User: The target is a PPPDE domain-containing protein from Pseudogymnoascus: MSYTVYTAEYLGSPNHVGLFVETSSDGSGQIYHVVGTILNGMIYENKLGKKPEDSVSFVPGSKKVVGRIGQADMGKLDSLCRSIPPPARQVMLNGSRIDPSKPLRRCGEWVEEVKTAARSNGLIYQ

The starting design is a 91-residue minibinder: DNLEEIEKLLEEADKIDIDDYKKLAPLYKKLGEAVAKELGEKKFEKEFKKLMKEKSDEYENLKKKSKDPEEVEFLFFRYVLEKVLEKIFGF

Modelled complex:
């Protein structure tokens, strides 16, 4: 048995991005994302989520197919997410960057890293 | 200090489900007050109005479609406040 994997966006500045695995016929499933800010550092969260379109903050048209994952590999996806550090604190209280030589890394960048690693590992396939 | 209050309020908000606007709204009200104090009330109002004007079509359209216009008002308030915070913190 396999599930469809999506990315979905939610209204924010920048938009919040999550990796969503649809596990139920009603469109609900599991969201894999980081939460928090780059002021305080972000934390990985894996939780049950309702259908992305059912969230009021969901950005219409933002649900994009990434691929498929086998039901038996869901635990490996969680382990992979835990192996990719969440975005750290990157700005100080006065707004200056801790490392001005690096671009900011937020939830969208973290999700892209997970997608790339999951595809490379064969966890997510088309 | 006011910047530390902003940081603390953001930490508290991060612990609440992003869809639970009823729990988030009182925190975001306090956050808006702290941001307005930090930026200056006049400047905050100007930036807020500018950003809301840029989003006015989306806001009105979503309010018409929503079963809960209060949640839509919160979502757009949060969006604008986060945009202002990006300007303060250099996100």
């Amino acid at each position: 048995m396999s599930y469809t994997v999506y990315t979905a966006e939610y209204l924010g500045s920048p938009n919040h991005v999550g990796l969503f695995v649809e596990t139920s016929s009603d469109g609900s499933g599991q969201i894999y994302h980081v939460v928090g800010t780059i002021l305080n550092g972000m934390i990985y969260e894996n939780k049950l989520g309702k259908k992305p379109e059912d969230s009021v903050s969901f950005v219409p048209g933002s649900k994009k197919v990434v691929g498929r994952i086998g039901q038996a590999d869901m635990g490996k996806l969680d382990s992979l997410c835990r192996s990719i550090p969440p975005p750290a604190r990157q700005v100080m209280l006065n707004g200056s960057r801790i490392d001005p030589s690096k671009p900011l890394r937020r939830c969208g960048e973290w999700v892209e890293e997970v997608k790339t690693a999951a595809r490379s590992n064969g966890l997510i396939y088309q | 200090d006011n910047l530390e209050e902003i940081e603390k309020l953001l930490e508290e908000a991060d612990k609440i489900d992003i869809d639970d606007y009823k729990k988030l709204a009182p925190l975001y009200k306090k956050l808006g007050e702290a941001v307005a104090k930090e930026l200056g009330e006049k400047k905050f109002e100007k930036e807020f109005k500018k950003l809301m004007k840029e989003k006015s079509d989306e806001y009105e359209n979503l309010k018409k479609k929503s079963k809960d216009p209060e949640e839509v008002e919160f979502l757009f308030f949060r969006y604008v406040l986060e945009k202002v915070l990006e300007k303060i913190f250099g996100f």

Where does it sit?

Reply: Mostly on target loops. Binder helix 1 lies against target G36, L39, N40 and L93, and helix 4 against target L11, G12, S13, V56 and S57. Binder D17 pairs with target K47, while the terminal F91 reaches target L39, V91 and R106. All structures and binding changes here are computed, not measured in a laboratory.

User: Call the best design so far the template. One mutant combines D14→H and F89→L. Binder D14 rests on target G36, and F89 grazes target G95. Does the pair favour binding or disfavour it?

Reply: Disfavours it, by prediction, so the template stays. The mutant has no reliable placement on the target, and neither mutation can be blamed individually.

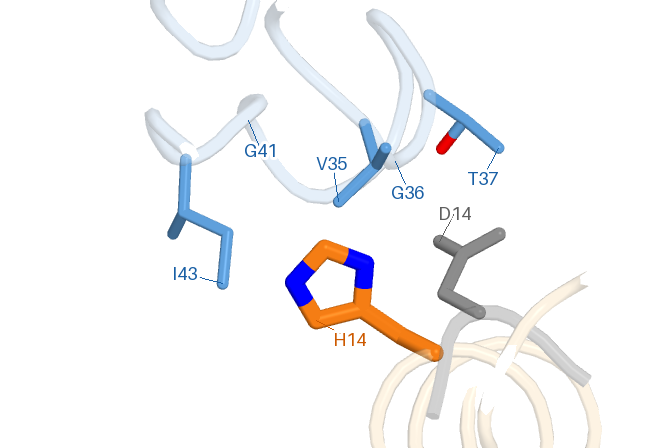
D14→H, old side chain gray and new one orange, with target V35, G36, T37, G41 and I43 in blue. The close-ups each come from a single predicted structure, whose polar contacts are dashed; the text goes by what most predictions agree on, which may be fewer bonds.

User: Binder L10 brushes target L39 and N40, and E86 hydrogen-bonds to target S13. Is the mutant with L10→G and E86→R predicted to be the better binder?

Reply: No, predicted worse, and its docking is uncertain. Glycine may loosen helix 1 and arginine reverses a charge, but their effects cannot be separated.

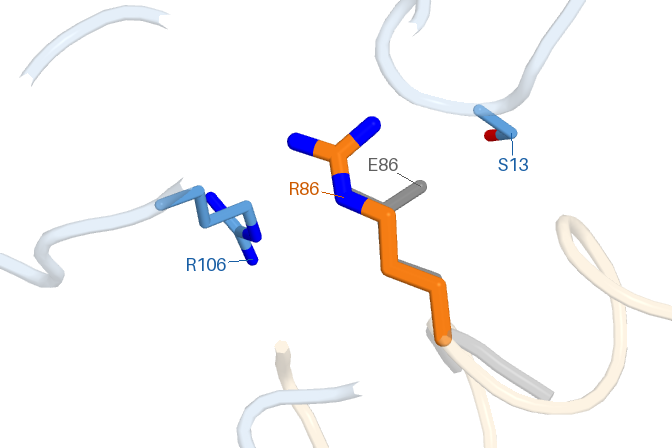
E86→R with target S13 and R106.

User: Is binding diminished by F89→P alone, at the residue grazing target G95?

Reply: Yes, it is predicted to be diminished, with no dependable bound structure. Proline probably disturbs the end of helix 4, besides removing a large hydrophobic side chain.

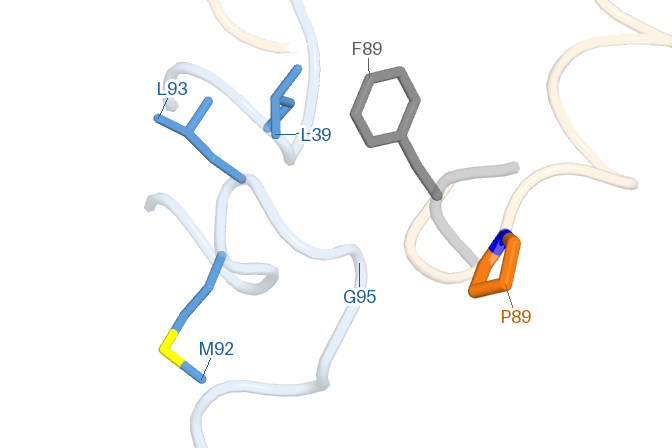
F89→P with target L39, M92, L93 and G95.

User: Binder L3 only just reaches target L93. Does L3→E favour binding or disfavour it?

Reply: The prediction favours it, and this becomes the template. Binder E3 and I6 now rest on target L93, while E7 leaves it. Farther away, binder L62 meets target L11, and K65 hydrogen-bonds to the target's S55 backbone. The gain may reflect a small resettling of the whole binder.

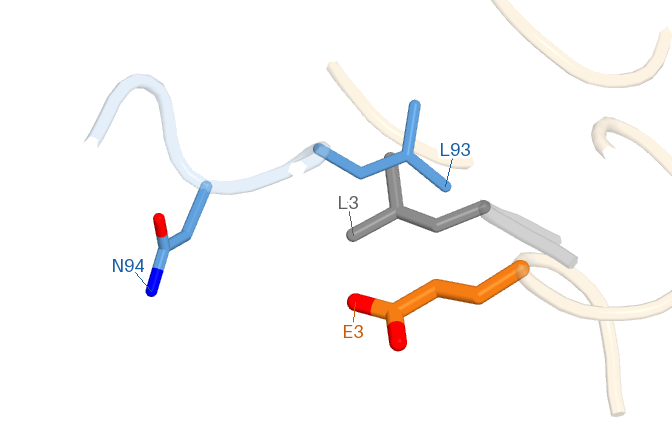
L3→E with target L93 and N94.

User: Binder Y79 lies against target L11 and G12. Is Y79→V expected to bind better?

Reply: No, predicted comparable, so Y79 stays. Valine keeps both contacts and adds a backbone hydrogen bond to target S13, while binder K83 and E86 lose their bonds to that serine. The ring seems dispensable.

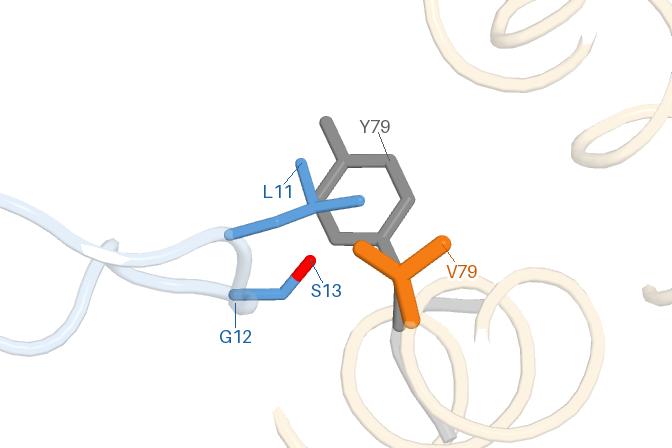
Y79→V with target L11, G12 and S13.

User: Binder E82 hydrogen-bonds to the target's S13 backbone, and G90 skims target V91, R97 and L104. Is binding diminished with E82→N plus G90→K?

Reply: Yes, sharply in the prediction, and no convincing complex emerges. Asparagine may be too short for that bond, or the binder's tail may need glycine's flexibility.

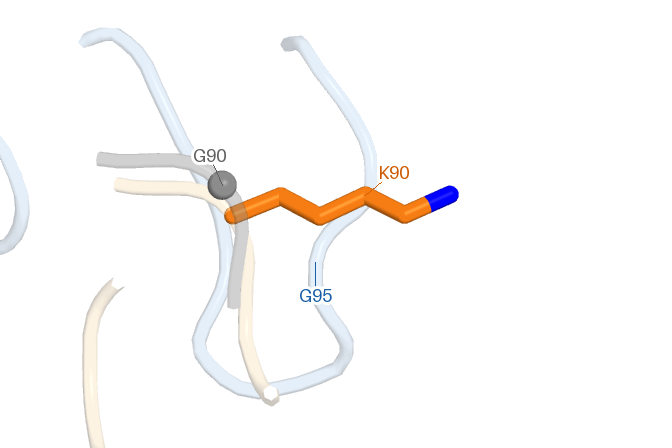
G90→K with target G95.

User: Binder D19, in a loop, lightly touches target K50 and S55. Does D19→Y help or hurt?

Reply: It hurts predicted binding badly, leaving the binder's position unresolved. A small acid plausibly suits the nearby target lysines better than a bulky neutral ring.

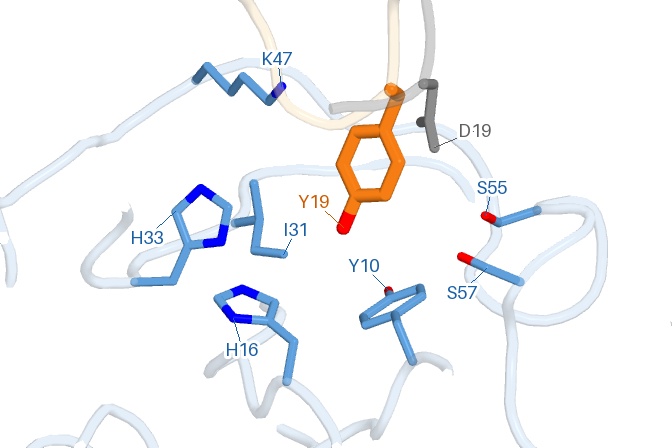
D19→Y with target residues including H33, K47, S55 and S57.

User: Is E86→T, changing a hydrogen-bond partner of target S13, predicted to give a better binder?

Reply: No, predicted far worse, without a trustworthy placement. Y79→V loses that bond harmlessly, so more is probably involved: perhaps the loss of negative charge near target R106, or threonine's poor fit in a helix.

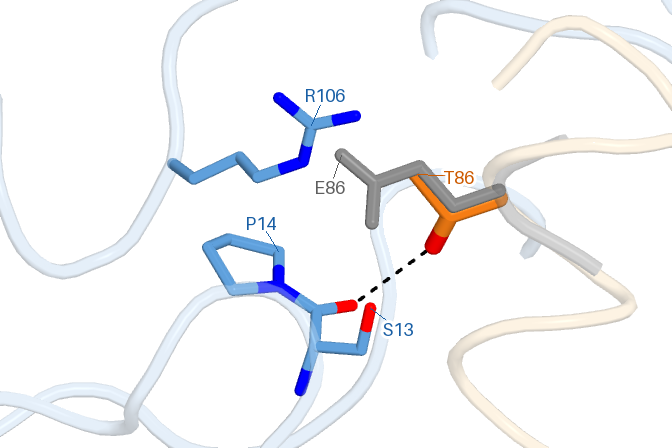
E86→T with target S13, P14 and R106.

User: Binder E7 makes a backbone hydrogen bond to target N40 and a salt bridge with target R89. Does E7→S diminish binding?

Reply: No, predicted binding is enhanced, and S7 joins E3 in the template. Serine gives up the salt bridge but keeps the backbone bond and adds another to N40, while binder E38 settles against target L93. A short polar side chain seems to fit this loop better.

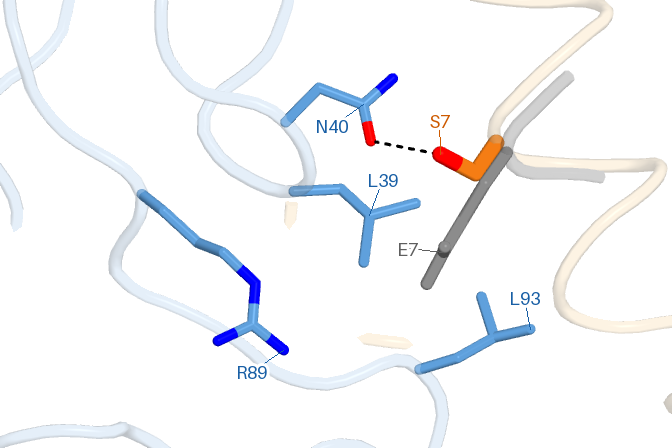
E7→S with target L39, N40, R89 and L93.

User: Binder F89 now leans on target L93. Does F89→K favour binding or disfavour it?

Reply: Disfavours it, as modelled. Lysine contacts target L93, N94 and G95 and hydrogen-bonds to the L93 backbone, yet binder D19 loses its links to target K50 and S55. Local gains apparently fail to repay the loss of the ring and those distant bonds.

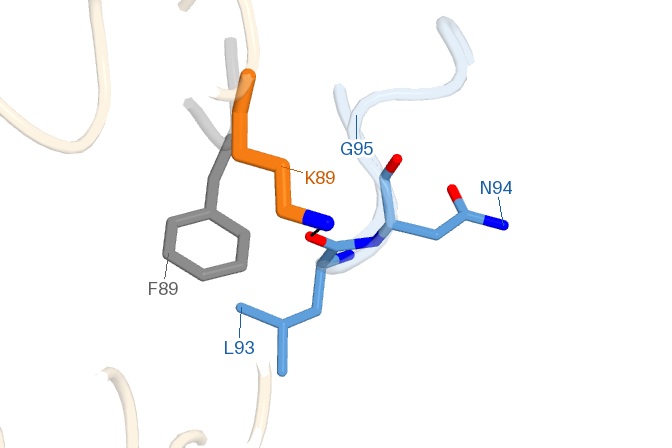
F89→K with target L93, N94 and G95.

User: Binder K65, in helix 3, hydrogen-bonds to the target backbone at E53 and S55 and lies on V56. Is K65→M predicted to be better?

Reply: No, predicted comparable, and K65 stays. Methionine keeps only the V56 contact, suggesting that lysine's bonds to the target are worth little more than bonds to water.

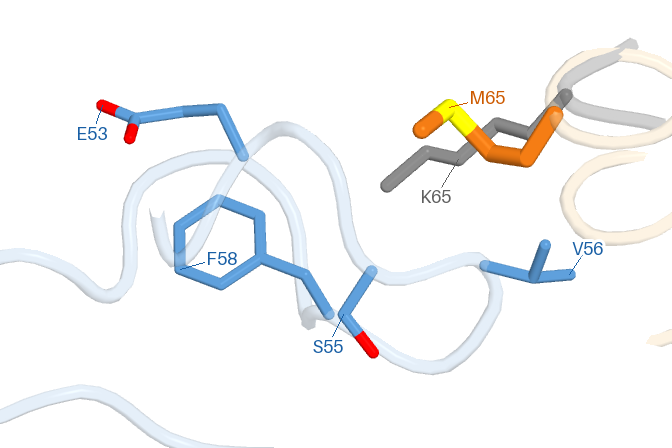
K65→M with target E53, S55, V56 and F58.

User: Binder S7 bonds to target N40, and E71 sits against target V56. Is binding diminished by S7→F with E71→Q?

Reply: Yes, predicted binding falls steeply, and no reliable arrangement appears. Phenylalanine cannot make serine's side-chain bond and may crowd the loop, but E71→Q could also contribute.

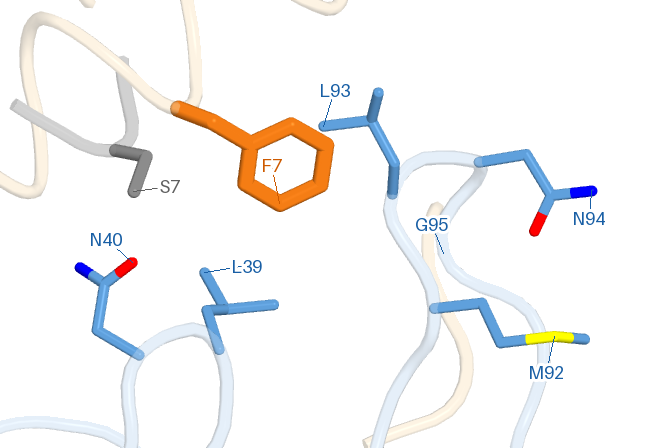
S7→F with target residues including L39, N40, M92 and L93.

User: Binder E38, in helix 2, touches target L93. Is E38→D favourable or unfavourable?

Reply: Unfavourable for predicted binding. Aspartate holds no consistent target contact, and binder F91 loses touch with target T37. Since the charge is unchanged, reach probably matters.

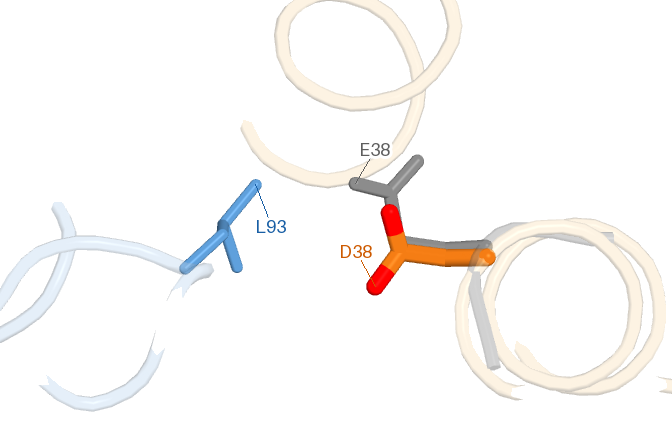
E38→D with target L93.

User: Binder E3 rests on target L93, and Y79 on target L11 and G12. Is the mutant combining the reversal E3→L with Y79→V the better binder?

Reply: Yes, predicted better, and both enter the template. Both positions keep their contacts, V79 adds a backbone hydrogen bond to target S13, and binder E58 reaches target L11, while I6 and E38 leave target L93. Earlier templates prefer E3 and are indifferent to V79, so context appears to matter, and neither mutation earns the credit alone.

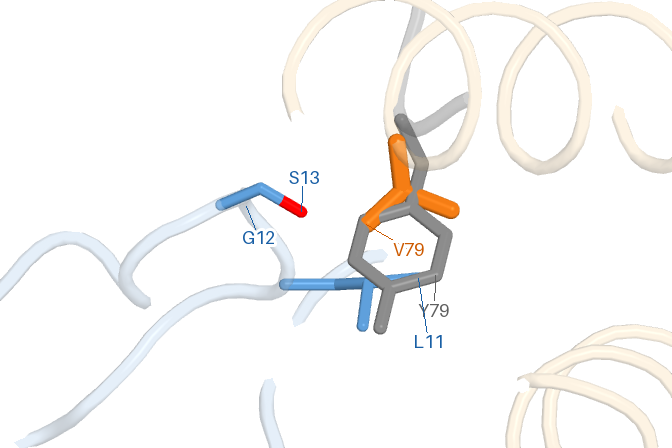
Y79→V with target L11, G12 and S13.

User: Binder K83, in helix 4, presses on target S13. Is binding diminished in the K83→A mutant?

Reply: No, it is predicted to be enhanced, and A83 is carried forward. Alanine scarcely reaches S13, but binder E86 hydrogen-bonds to it as V79's backbone bond disappears, and E4 meets target L93. Less bulk may let the helix sit more comfortably against the loop.

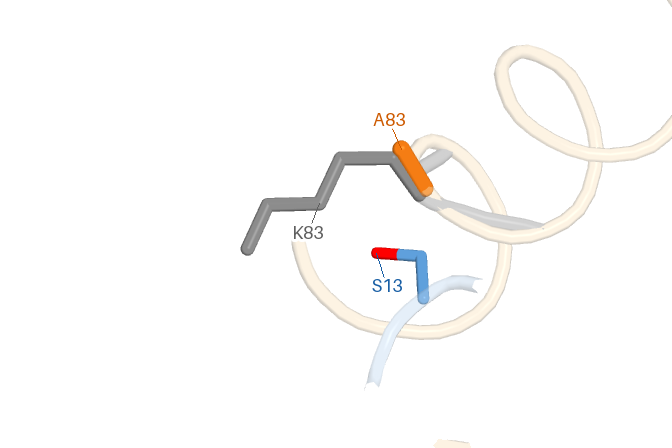
K83→A with target S13.

User: With that alanine just brushing target S13, does A83→H favour binding or disfavour it?

Reply: Disfavours it, by prediction. Histidine gains no firmer hold on S13. Binder E86 pairs with target R106, but L3 leaves target L93, and D19 trades target K50 and S55 for K47. The larger side chain may shift the binder.

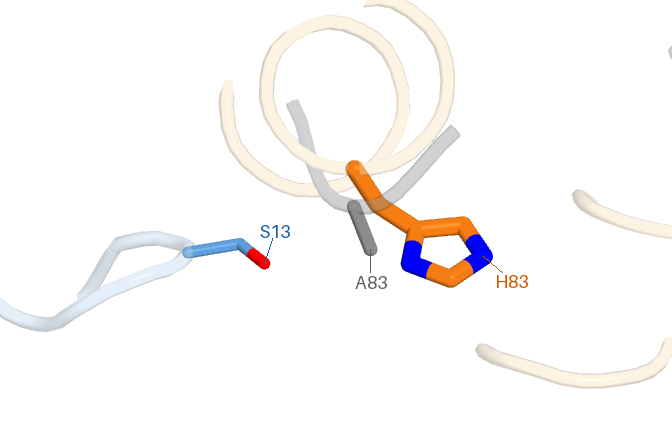
A83→H with target S13.

User: Is A83→T, at the same glancing contact, predicted to bind better?

Reply: No, predicted comparable, so alanine stays. Threonine hydrogen-bonds to target S13 while binder E82 loses its bond to that residue's backbone, plausibly an even exchange.

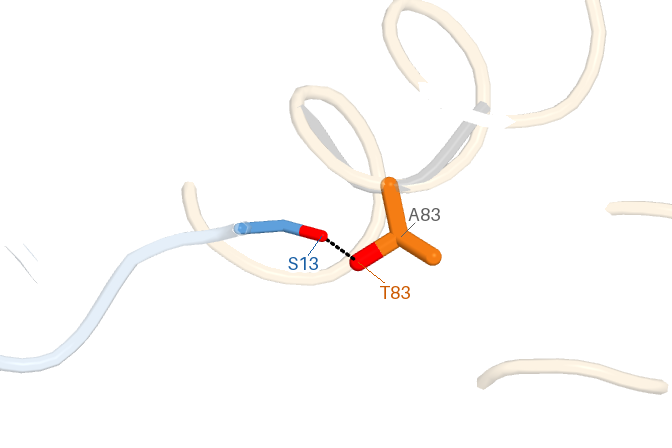
A83→T with target S13.

User: Binder N61, in helix 3, lies against target P60. Does N61→M diminish binding?

Reply: No, predicted binding is about the same, and N61 stays. Methionine touches target L11 as well as P60. Binder V79 regains its backbone bond to target S13 but leaves G12, and E86 loses its S13 bond, so the changes may cancel.

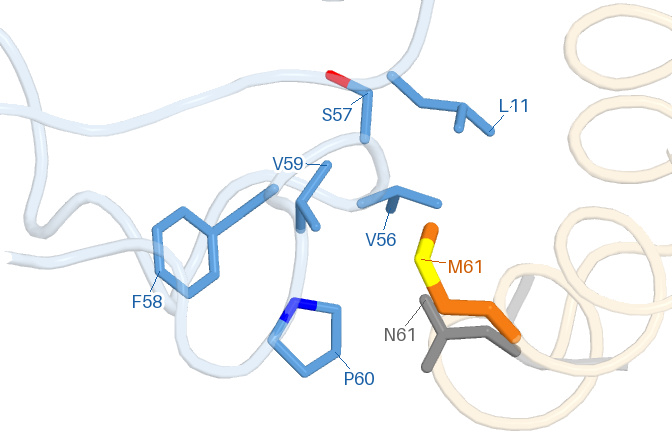
N61→M with target residues including L11, V56 and P60.

User: Binder V79 sits on target L11 and G12. Does V79→L favour binding or disfavour it?

Reply: Neither, it seems from the prediction, so valine stays. Leucine covers the same residues, while binder E86 nestles against target S13 and E4 leaves target L93. This patch appears to accept hydrophobic side chains of several sizes.

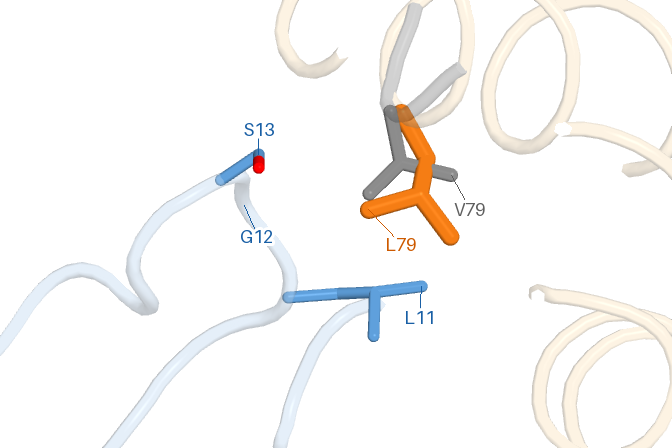
V79→L with target L11, G12 and S13.

User: Which design ranks highest overall?

Reply: The one differing from the start by E7→S, Y79→V and K83→A, with leucine back at position 3. It is predicted to bind far better than the start, with a confidently modelled interface. Its sequence is: DNLEEISKLLEEADKIDIDDYKKLAPLYKKLGEAVAKELGEKKFEKEFKKLMKEKSDEYENLKKKSKDPEEVEFLFFRVVLEAVLEKIFGF

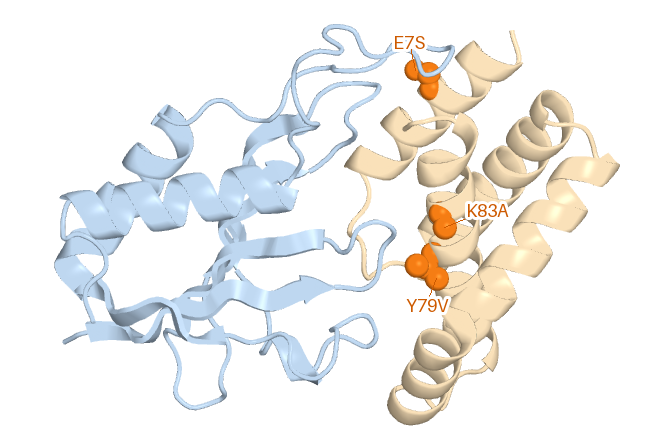
The final complex, target pale blue and binder pale orange, with side chains that differ from the start as orange spheres.

User: What does this target want from a binder?

Reply: The predictions favour a close fit to its loops. Beside target N40, they prefer a small hydrogen-bonding residue at binder position 7. Along target L11 to P14, they favour a hydrophobic residue at 79, alanine or threonine at 83, and glutamate at 86. Binder E82 also bonds there, though it is never changed alone.

Binder D19 supplies an acid for target K50 and S55, and D17 one for target K47. Binder L62, K65 and L75 cover target V56, with methionine serving comparably at 65. Binder F91 lies across target L39, V91 and L93, and phenylalanine is favoured at 89.

The predictions disfavour tyrosine at 19, lysine or histidine at 83, threonine at 86, proline or lysine at 89, and shortening E38 while it touches target L93. Bulk at 7 or 90 is suspect, though only from paired mutations. Extra contacts at one position are a poor guide unless the rest of the modelled interface holds.